User: An arginine on one helix of the target sits between two acidic antibody side chains, one from VH and one from VL. The target is the addiction module toxin RelE, from Planctomycetota.

Target: MSGYNIHEDNSSYERALKRLTKKYPHAGQDIKEECERIKHGSNIGNCIPGSGCKFHKLEVASSDLQRSKKNSFRVIFYSLEPKDLWLLFCYFKGEQQSVPLQDLWDMAKELNIKQ

Starting Fv: VH: QVQLVQSGAEVKKPGSSVKVSCKASGGTSKIYAIGWVRQAPGQGLEWVGSVLVNKGRTNYARKFQGRVTITADKSSNIAYMELTSLRFEDTAVYYCARVEGIIALLYFKQGNYAFDVWGQGTTVTVSS VL: QSALTQPPSASGSPGQSVTISCTGTYNGIDLDMFVSWYQQHAGKVPKLMIFEIDDRPSGVPDRFSGSKSGNTASLTVSGLQAEDEADYYCSSDDKSLNELVFGGGTKLTVL

A model of the two together, with the target as the first chain:
Amino acid sequence: MSGYNIHEDNSSYERALKRLTKKYPHAGQDIKEECERIKHGSNIGNCIPGSGCKFHKLEVASSDLQRSKKNSFRVIFYSLEPKDLWLLFCYFKGEQQSVPLQDLWDMAKELNIKQ
Amino acid sequence: QVQLVQSGAEVKKPGSSVKVSCKASGGTSKIYAIGWVRQAPGQGLEWVGSVLVNKGRTNYARKFQGRVTITADKSSNIAYMELTSLRFEDTAVYYCARVEGIIALLYFKQGNYAFDVWGQGTTVTVSS
Amino acid sequence: QSALTQPPSASGSPGQSVTISCTGTYNGIDLDMFVSWYQQHAGKVPKLMIFEIDDRPSGVPDRFSGSKSGNTASLTVSGLQAEDEADYYCSSDDKSLNELVFGGGTKLTVL
């Protein structure tokens, strides 16, 4: 049930987080704290429909803003294995409503080429 | 290192079309997207549109919508920009440019990215 | 009409610092913009100097720096040199159109 391995060392995530932290300085810490809760059995977010559960979407509250559902980051995980989640992308929910599934596949494909 | 090499200068009449090519060569750097930027004589830079090279998905400036077609052939590493119904004000140098890094996949639809490698430019002159 | 406003010219003497502004005219959600800066010498292709507000590509001297305050981004060229004489363009997005836009450009003259 719990016990996910979360892999943070991806160029797509690092680049997205760098952009995000220019606006929200504590975003990295907020995401890390939520990832620690996931490792200890917290909700991992939802499987993205149509992906065969290769992608998951997690919402992370921003500590830089008033706590609310609209003031949250979305973190996208990619997995080749059910228990290994790779941080793929992150963004502020108010800037982008969704990421098309094909774009997620394109990002995941590029990561595999680089690895 | 990656270089972008464009096709040669074109002289066209009003009402005709031009198709400019942009070939990536050198290096092993990944190219996710190519943008097209023009510069009329004595004027500033103007974005025309961009293409995601793997899927051919495009985003065009509203000003050119309906007259521009941007395509990419990933297997040959060539992008194209075709501009139709040419007018005198389309006289410009047309640049292709690589979108820097994987940001191209993350923010393509928003149009918020930078161009780190530029082609040499293709002068298109529209004259009667 | 550009969504980004730059002064048409700027000047400085060698060794001085010059700052070029880029102001967004659009009040979108969050009012933040990620800005890039390009240098273009006469007759040459543009060169990326700054992206993501304040990041320098490899090979760009650290005397070029970027910053942002509110809806205004700034490019600062310190230790001004003769070769810094060029046109400078900012770039960002028009959030209402989802288009990449350039500012009108600033001609920097080294006196």
């Amino acid at each position: 049930m719990s016990g996910y391995n979360i892999h943070e060392d991806n160029s797509s995530y690092e680049r997205a987080l760098k952009r995000l932290t220019k606006k929200y300085p504590h975003a990295g810490q907020d995401i890390k704290e939520e990832c620690e809760r996931i490792k200890h059995g917290s909700n991992i977010g939802n499987c993205i429909p149509g992906s065969g559960c290769k992608f998951h979407k997690l919402e992370v509250a921003s500590s830089d803003l008033q706590r609310s559902k609209k003031n949250s980051f979305r973190v996208i995980f990619y997995s080749l294995e059910p228990k290994d989640l790779w941080l793929l992308f992150c963004y502020f929910k108010g800037e982008q409503q969704s990421v098309p599934l094909q774009d997620l596949w394109d990002m995941a494909k590029e990561l595999n080429i680089k690895q | 290192q990656v270089q972008l090499v464009q096709s040669g200068a074109e002289v066209k009449k009003p009402g005709s079309s031009v198709k400019v090519s942009c070939k990536a060569s050198g290096g092993t750097s990944k190219i996710y997207a190519i943008g097209w930027v023009r510069q009329a004589p004595g004027q500033g830079l103007e974005w025309v549109g961009s293409v995601l090279v793997n899927k051919g998905r495009t985003n065009y400036a509203r000003k050119f919508q309906g007259r521009v077609t941007i395509t990419a052939d990933k297997s040959s590493n060539i992008a194209y920009m075709e501009l139709t119904s040419l007018r005198f004000e389309d006289t410009a140098v047309y640049y292709c440019a690589r979108v820097e890094g994987i940001i191209a996949l993350l923010y393509f639809k928003q149009g918020n990215y930078a161009f780190d490698v530029w082609g040499q430019g293709t002068t298109v002159t529209v004259s009667s | 009409q550009s969504a980004l406003t730059q002064p048409p010219s700027a000047s400085g003497s060698p060794g001085q610092s010059v700052t070029i502004s880029c102001t967004g005219t659009y009040n979108g959600i969050d009012l933040d913009m990620f800005v890039s800066w390009y240098q273009q010498h006469a007759g040459k292709v543009p060169k990326l100097m700054i992206f993501e507000i304040d990041d320098r590509p490899s090979g760009v001297p650290d005397r070029f720096s970027g910053s942002k305050s509110g809806n205004t981004a700034s490019l600062t060229v310190s230790g001004l040199q003769a070769e810094d004489e060029a046109d400078y363009y900012c770039s960002s997005d028009d959030k209402s159109l989802n288009e990449l836009v350039f500012g009108g450009g600033t001609k920097l003259t080294v006196l």

What surrounds that arginine?

Advisor: It is Arg15, on a basic stretch with Lys18, Arg19, Lys22 and Lys23. Another helical stretch presents acidic Asp103, Asp106 and Glu110, alongside Met107. Numbering is sequential along each chain, and only antibody residues carry a VH or VL label. All structures and outcomes here are computed, not measured.

User: How would you describe the impact of VH R57L on binding?

Advisor: Negative, by prediction. VH Arg57 in CDR-H2 forms a salt bridge with Asp103, whereas leucine finds no steady partner. VH Lys55 takes over that bridge, but the pose shifts and VH Glu100 loses Arg15. The starting design remains the running best.

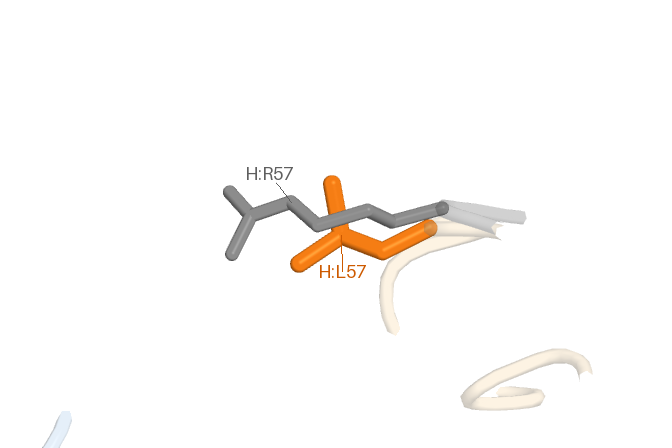
VH R57L, with the old binder laid onto the new pose, the old side chain gray, the new one orange, and no target residue (blue in other close-ups) near enough to draw. Here and below, any dashes link polar atoms that lie close in one sampled model; the text goes by what most predictions agree on, which may be fewer bonds.

User: Are VH N54K and VH L105F together tolerated without loss of affinity?

Advisor: Yes, and predicted affinity even improves. In CDR-H2, VH Asn54 has no lasting contact, while lysine lies against Asp106 and pairs with Glu110. In CDR-H3, VH Leu105 only grazes Met107, while phenylalanine covers Asp106, Met107 and Glu110. Added charge pairing and broader packing may each help. Both mutations enter the running best.

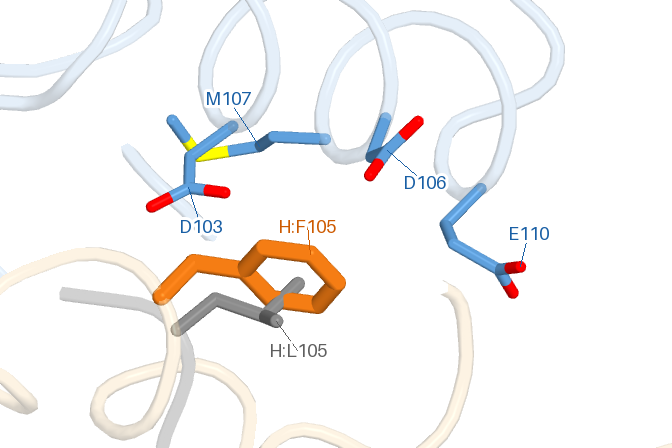
VH L105F beside Asp106, Met107 and Glu110.

User: Is binding preserved in the VH L52D variant?

Advisor: No, it's predicted to fall sharply. VH Leu52 in CDR-H2 brushes Asp103. Aspartate loses that touch, and its neighbors' packing against Asp106 and Pro100 goes too. A negative charge probably suits this acidic patch poorly.

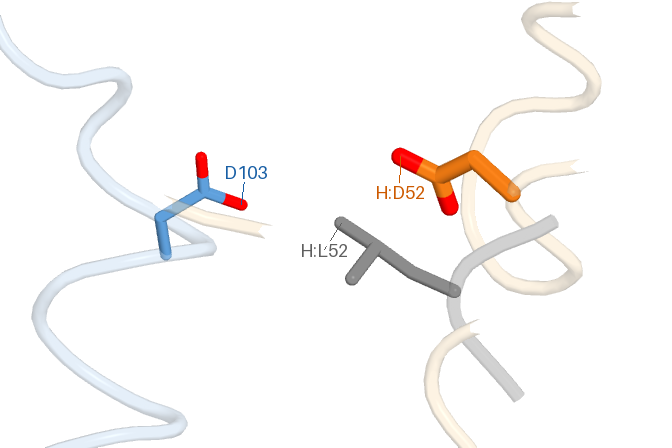
VH L52D near Asp103.

User: What is the impact of VH Q110A with VL D54Q?

Advisor: Negative, most likely, in the model. VH Gln110 in CDR-H3 gives up a light contact with Gln96, and VL Asp54 in CDR-L2 gives up its salt bridge with Lys22. VL Glu52 picks up a bridge to that lysine, apparently without making up the loss. The two mutations' shares can't be separated.

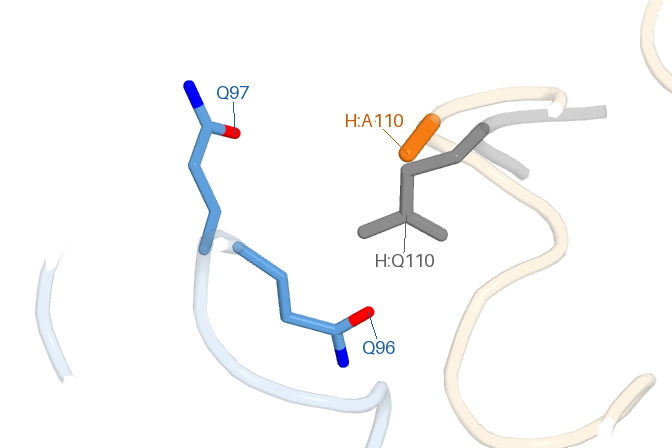
VH Q110A near Gln96 and Gln97.

User: Is VH I103V tolerated?

Advisor: Yes, and computed affinity rises. VH Ile103 in CDR-H3 rests on Arg15 and Arg19, and valine keeps only Arg15. Meanwhile VH Leu106 gains packing against Ser12 and VH Arg57 against Asp103, so the smaller side chain may let the loops settle closer. This mutation joins the running best.

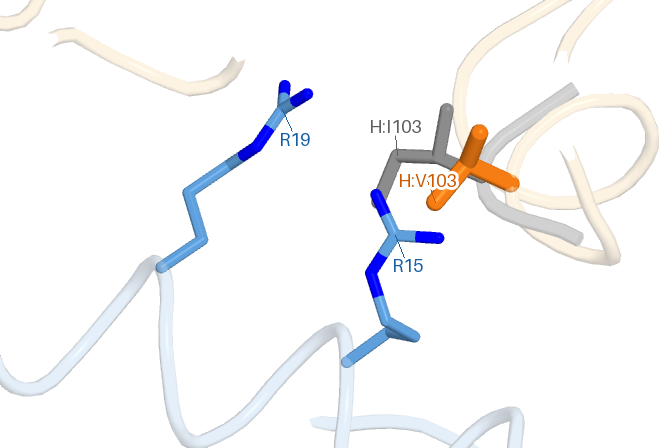
VH I103V beside Arg15 and Arg19.

User: Does the VL D32R variant preserve binding?

Advisor: No, predicted binding is reduced. VL Asp32 in CDR-L1 pairs with Lys23, though it also sits near the like charge of Glu95. Arginine engages neither, and VL Phe34 slips off Lys22. The bridge seems worth more than relief from that repulsion.

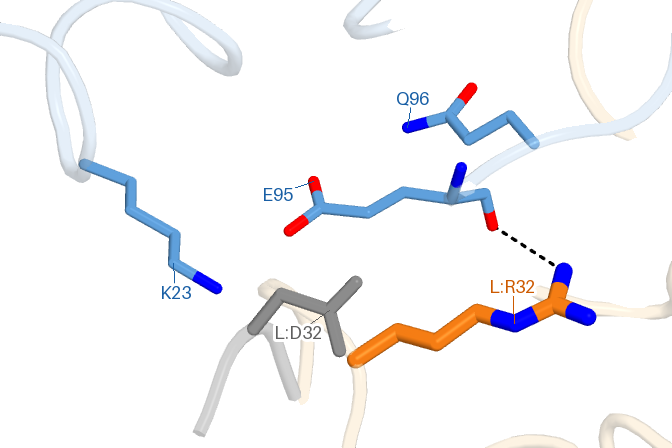
VL D32R near Lys23, Glu95 and Gln96.

User: How does VH V103A affect binding?

Advisor: Very negatively, by prediction. Valine leans on Arg15, and with alanine the complex can't be modelled reliably. Since isoleucine also serves here, the position probably needs some branched hydrophobic bulk.

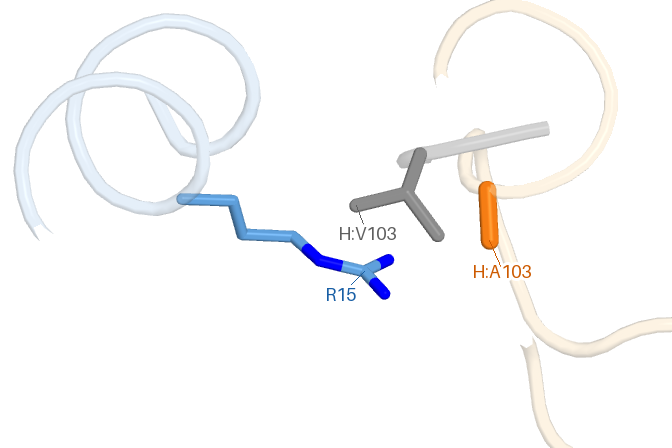
VH V103A with Arg15.

User: Are VH K54H and VH F105L tolerated together?

Advisor: No, much of the predicted affinity is lost. Histidine merely skims Glu110, without lysine's salt bridge or its packing on Asp106. Leucine keeps Glu110 but lets go of Asp106 and Met107. Either mutation, or both, could be responsible.

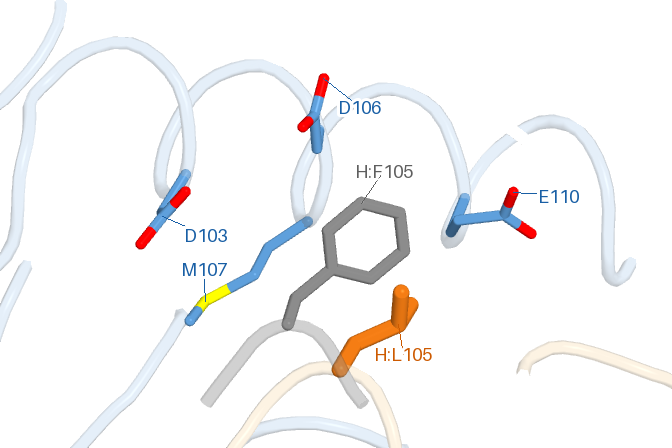
VH F105L beside Asp106, Met107 and Glu110.

User: Is binding preserved with VH L52F?

Advisor: No, it's expected to drop steeply. Leucine's slight contact with Asp103 gives way to an uncertain pose, so the contacts explain little. With aspartate also faring badly, leucine's size and shape may help support the loop.

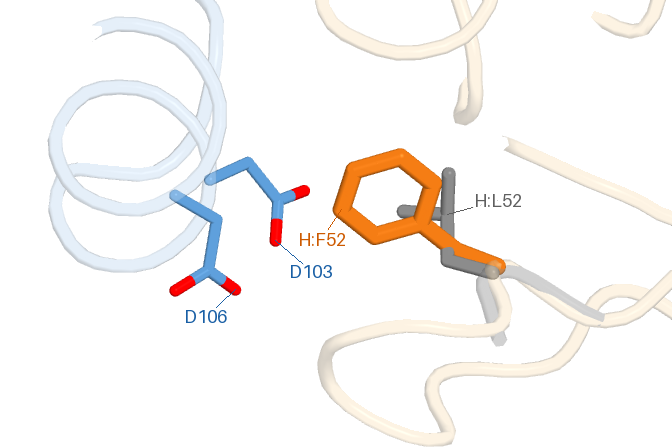
VH L52F, laid onto the earlier design's pose, near Asp103 and Asp106.

User: How would you describe the impact of VH I102E?

Advisor: Strongly negative in the prediction. VH Ile102 in CDR-H3 nestles against Ser12, Met107 and Leu111, while the glutamate variant finds no dependable placement. Burying a charge against those largely nonpolar surfaces is probably costly.

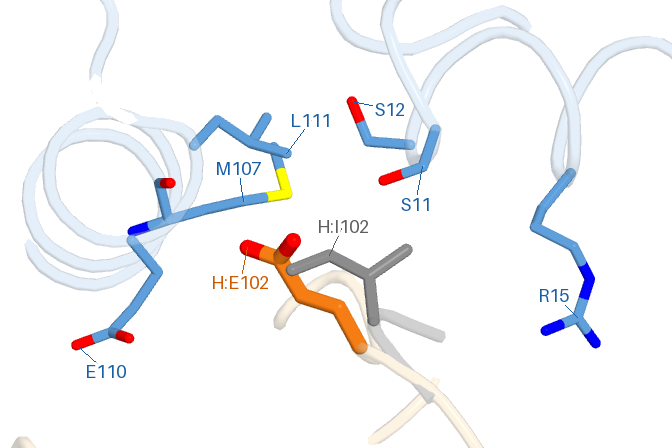
VH I102E, laid onto the earlier design's pose, among Ser12, Arg15, Met107 and Leu111.

User: Is affinity retained with VH F105L and VL D55E?

Advisor: No, the modelled loss is large. VH Phe105 spans Asp106, Met107 and Glu110, and VL Asp55 in CDR-L2 bridges Lys18 and Lys22. The variant has no trustworthy pose. Leucine offers less surface and glutamate moves the charge outward, but neither is tested alone.

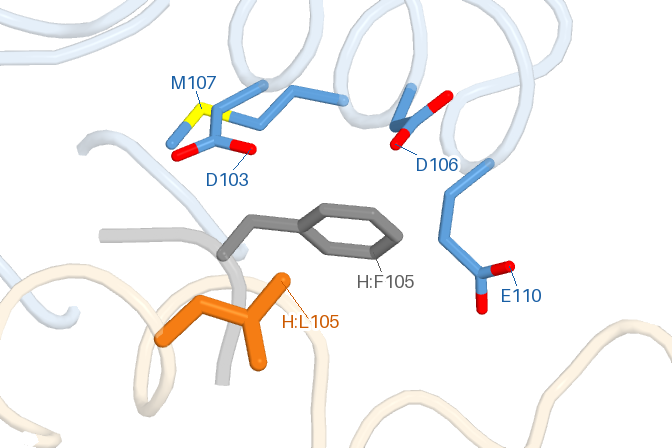
VH F105L with Asp106, Met107 and Glu110.

User: Does binding survive VH L106F with VL D54S?

Advisor: No, it's predicted to weaken greatly. VH Leu106 in CDR-H3 fits among Ser12, Phe89 and Met107, and VL Asp54 pairs with Lys22. The new arrangement is unresolved. The ring may crowd that hollow, and serine lacks the charge for a bridge, so either could matter.

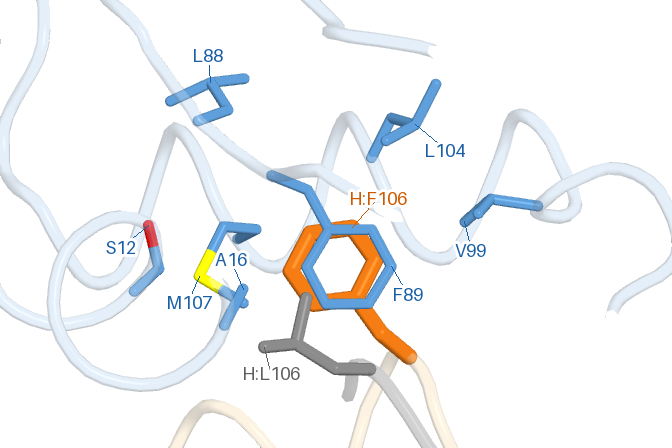
VH L106F among Ser12, Ala16, Phe89 and Met107.

User: What does VH E100Y do to binding?

Advisor: The computed effect is heavily negative. VH Glu100 in CDR-H3 makes a salt bridge with Arg15, and tyrosine leaves the docking in doubt. A bulky neutral ring is presumably a poor substitute for that carboxylate.

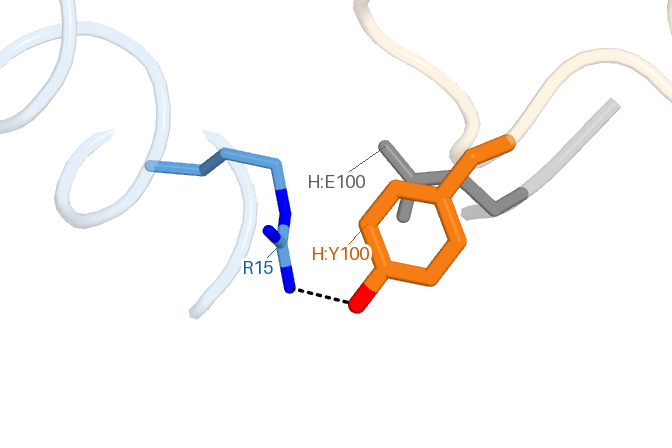
VH E100Y with Arg15.

User: Is VH Y107R tolerated?

Advisor: No, predicted affinity falls a long way. VH Tyr107 in CDR-H3 lies against Arg19, Phe89 and Gln96, while arginine yields no convincing complex. It removes the aromatic face and probably brings positive charge too near Arg19.

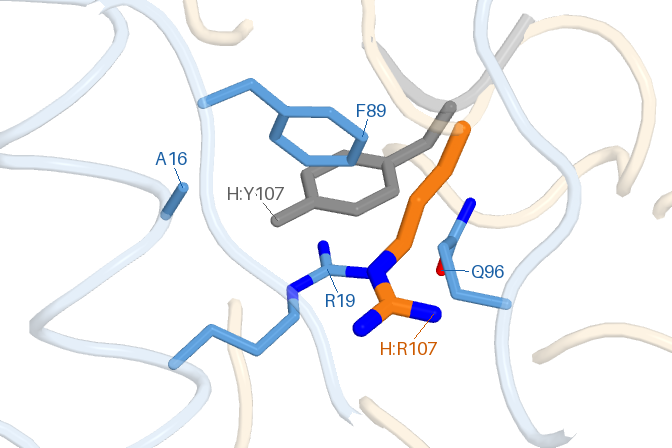
VH Y107R, laid onto the earlier design's pose, near Arg19, Phe89 and Gln96.

User: Is binding preserved in the VH N112I variant?

Advisor: No, a large reduction is predicted. VH Asn112 in CDR-H3 only just reaches Arg19, yet with isoleucine the pose becomes unreliable. So small a contact doesn't explain this; a change in loop shape might.

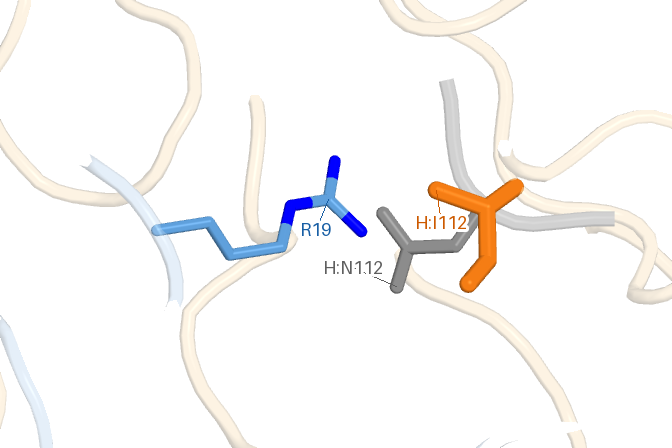
VH N112I, laid onto the earlier design's pose, near Arg19.

User: Which design is best overall?

Advisor: The one carrying VH N54K, I103V and L105F, with VL unchanged. Its interface is modelled with confidence, and it is predicted to bind far better than the start.

Final Fv: VH: QVQLVQSGAEVKKPGSSVKVSCKASGGTSKIYAIGWVRQAPGQGLEWVGSVLVKKGRTNYARKFQGRVTITADKSSNIAYMELTSLRFEDTAVYYCARVEGIVAFLYFKQGNYAFDVWGQGTTVTVSS VL: QSALTQPPSASGSPGQSVTISCTGTYNGIDLDMFVSWYQQHAGKVPKLMIFEIDDRPSGVPDRFSGSKSGNTASLTVSGLQAEDEADYYCSSDDKSLNELVFGGGTKLTVL

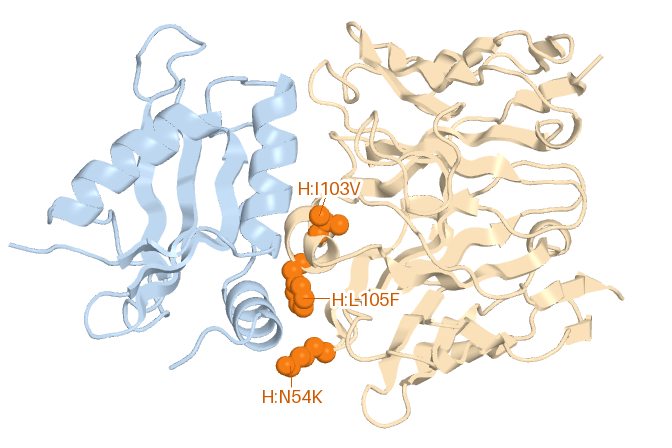
The whole final complex, with the target pale blue, the binder pale orange and the side chains that differ from the start as orange spheres.

User: What does this target want from a binder?

Advisor: The predictions favor a hydrophobic CDR-H3 flanked by complementary charges. At the center are VH Ile102 and Leu106 against Met107, compact VH Val103 on Arg15, and aromatic VH Tyr107 on Arg19 and Phe89. The basic helix suits acids: VH Glu100 and VL Asp32, Glu52, Asp54 and Asp55. The acidic helix suits VH Arg57, along with VH Lys54 and Phe105, whose benefit is shown only as a pair.

The predictions argue against giving up those salt bridges, putting charge at VH 102 or 107, and shrinking VH 103 to alanine. They also favor keeping VH Leu52 and Asn112, however little these touch the target.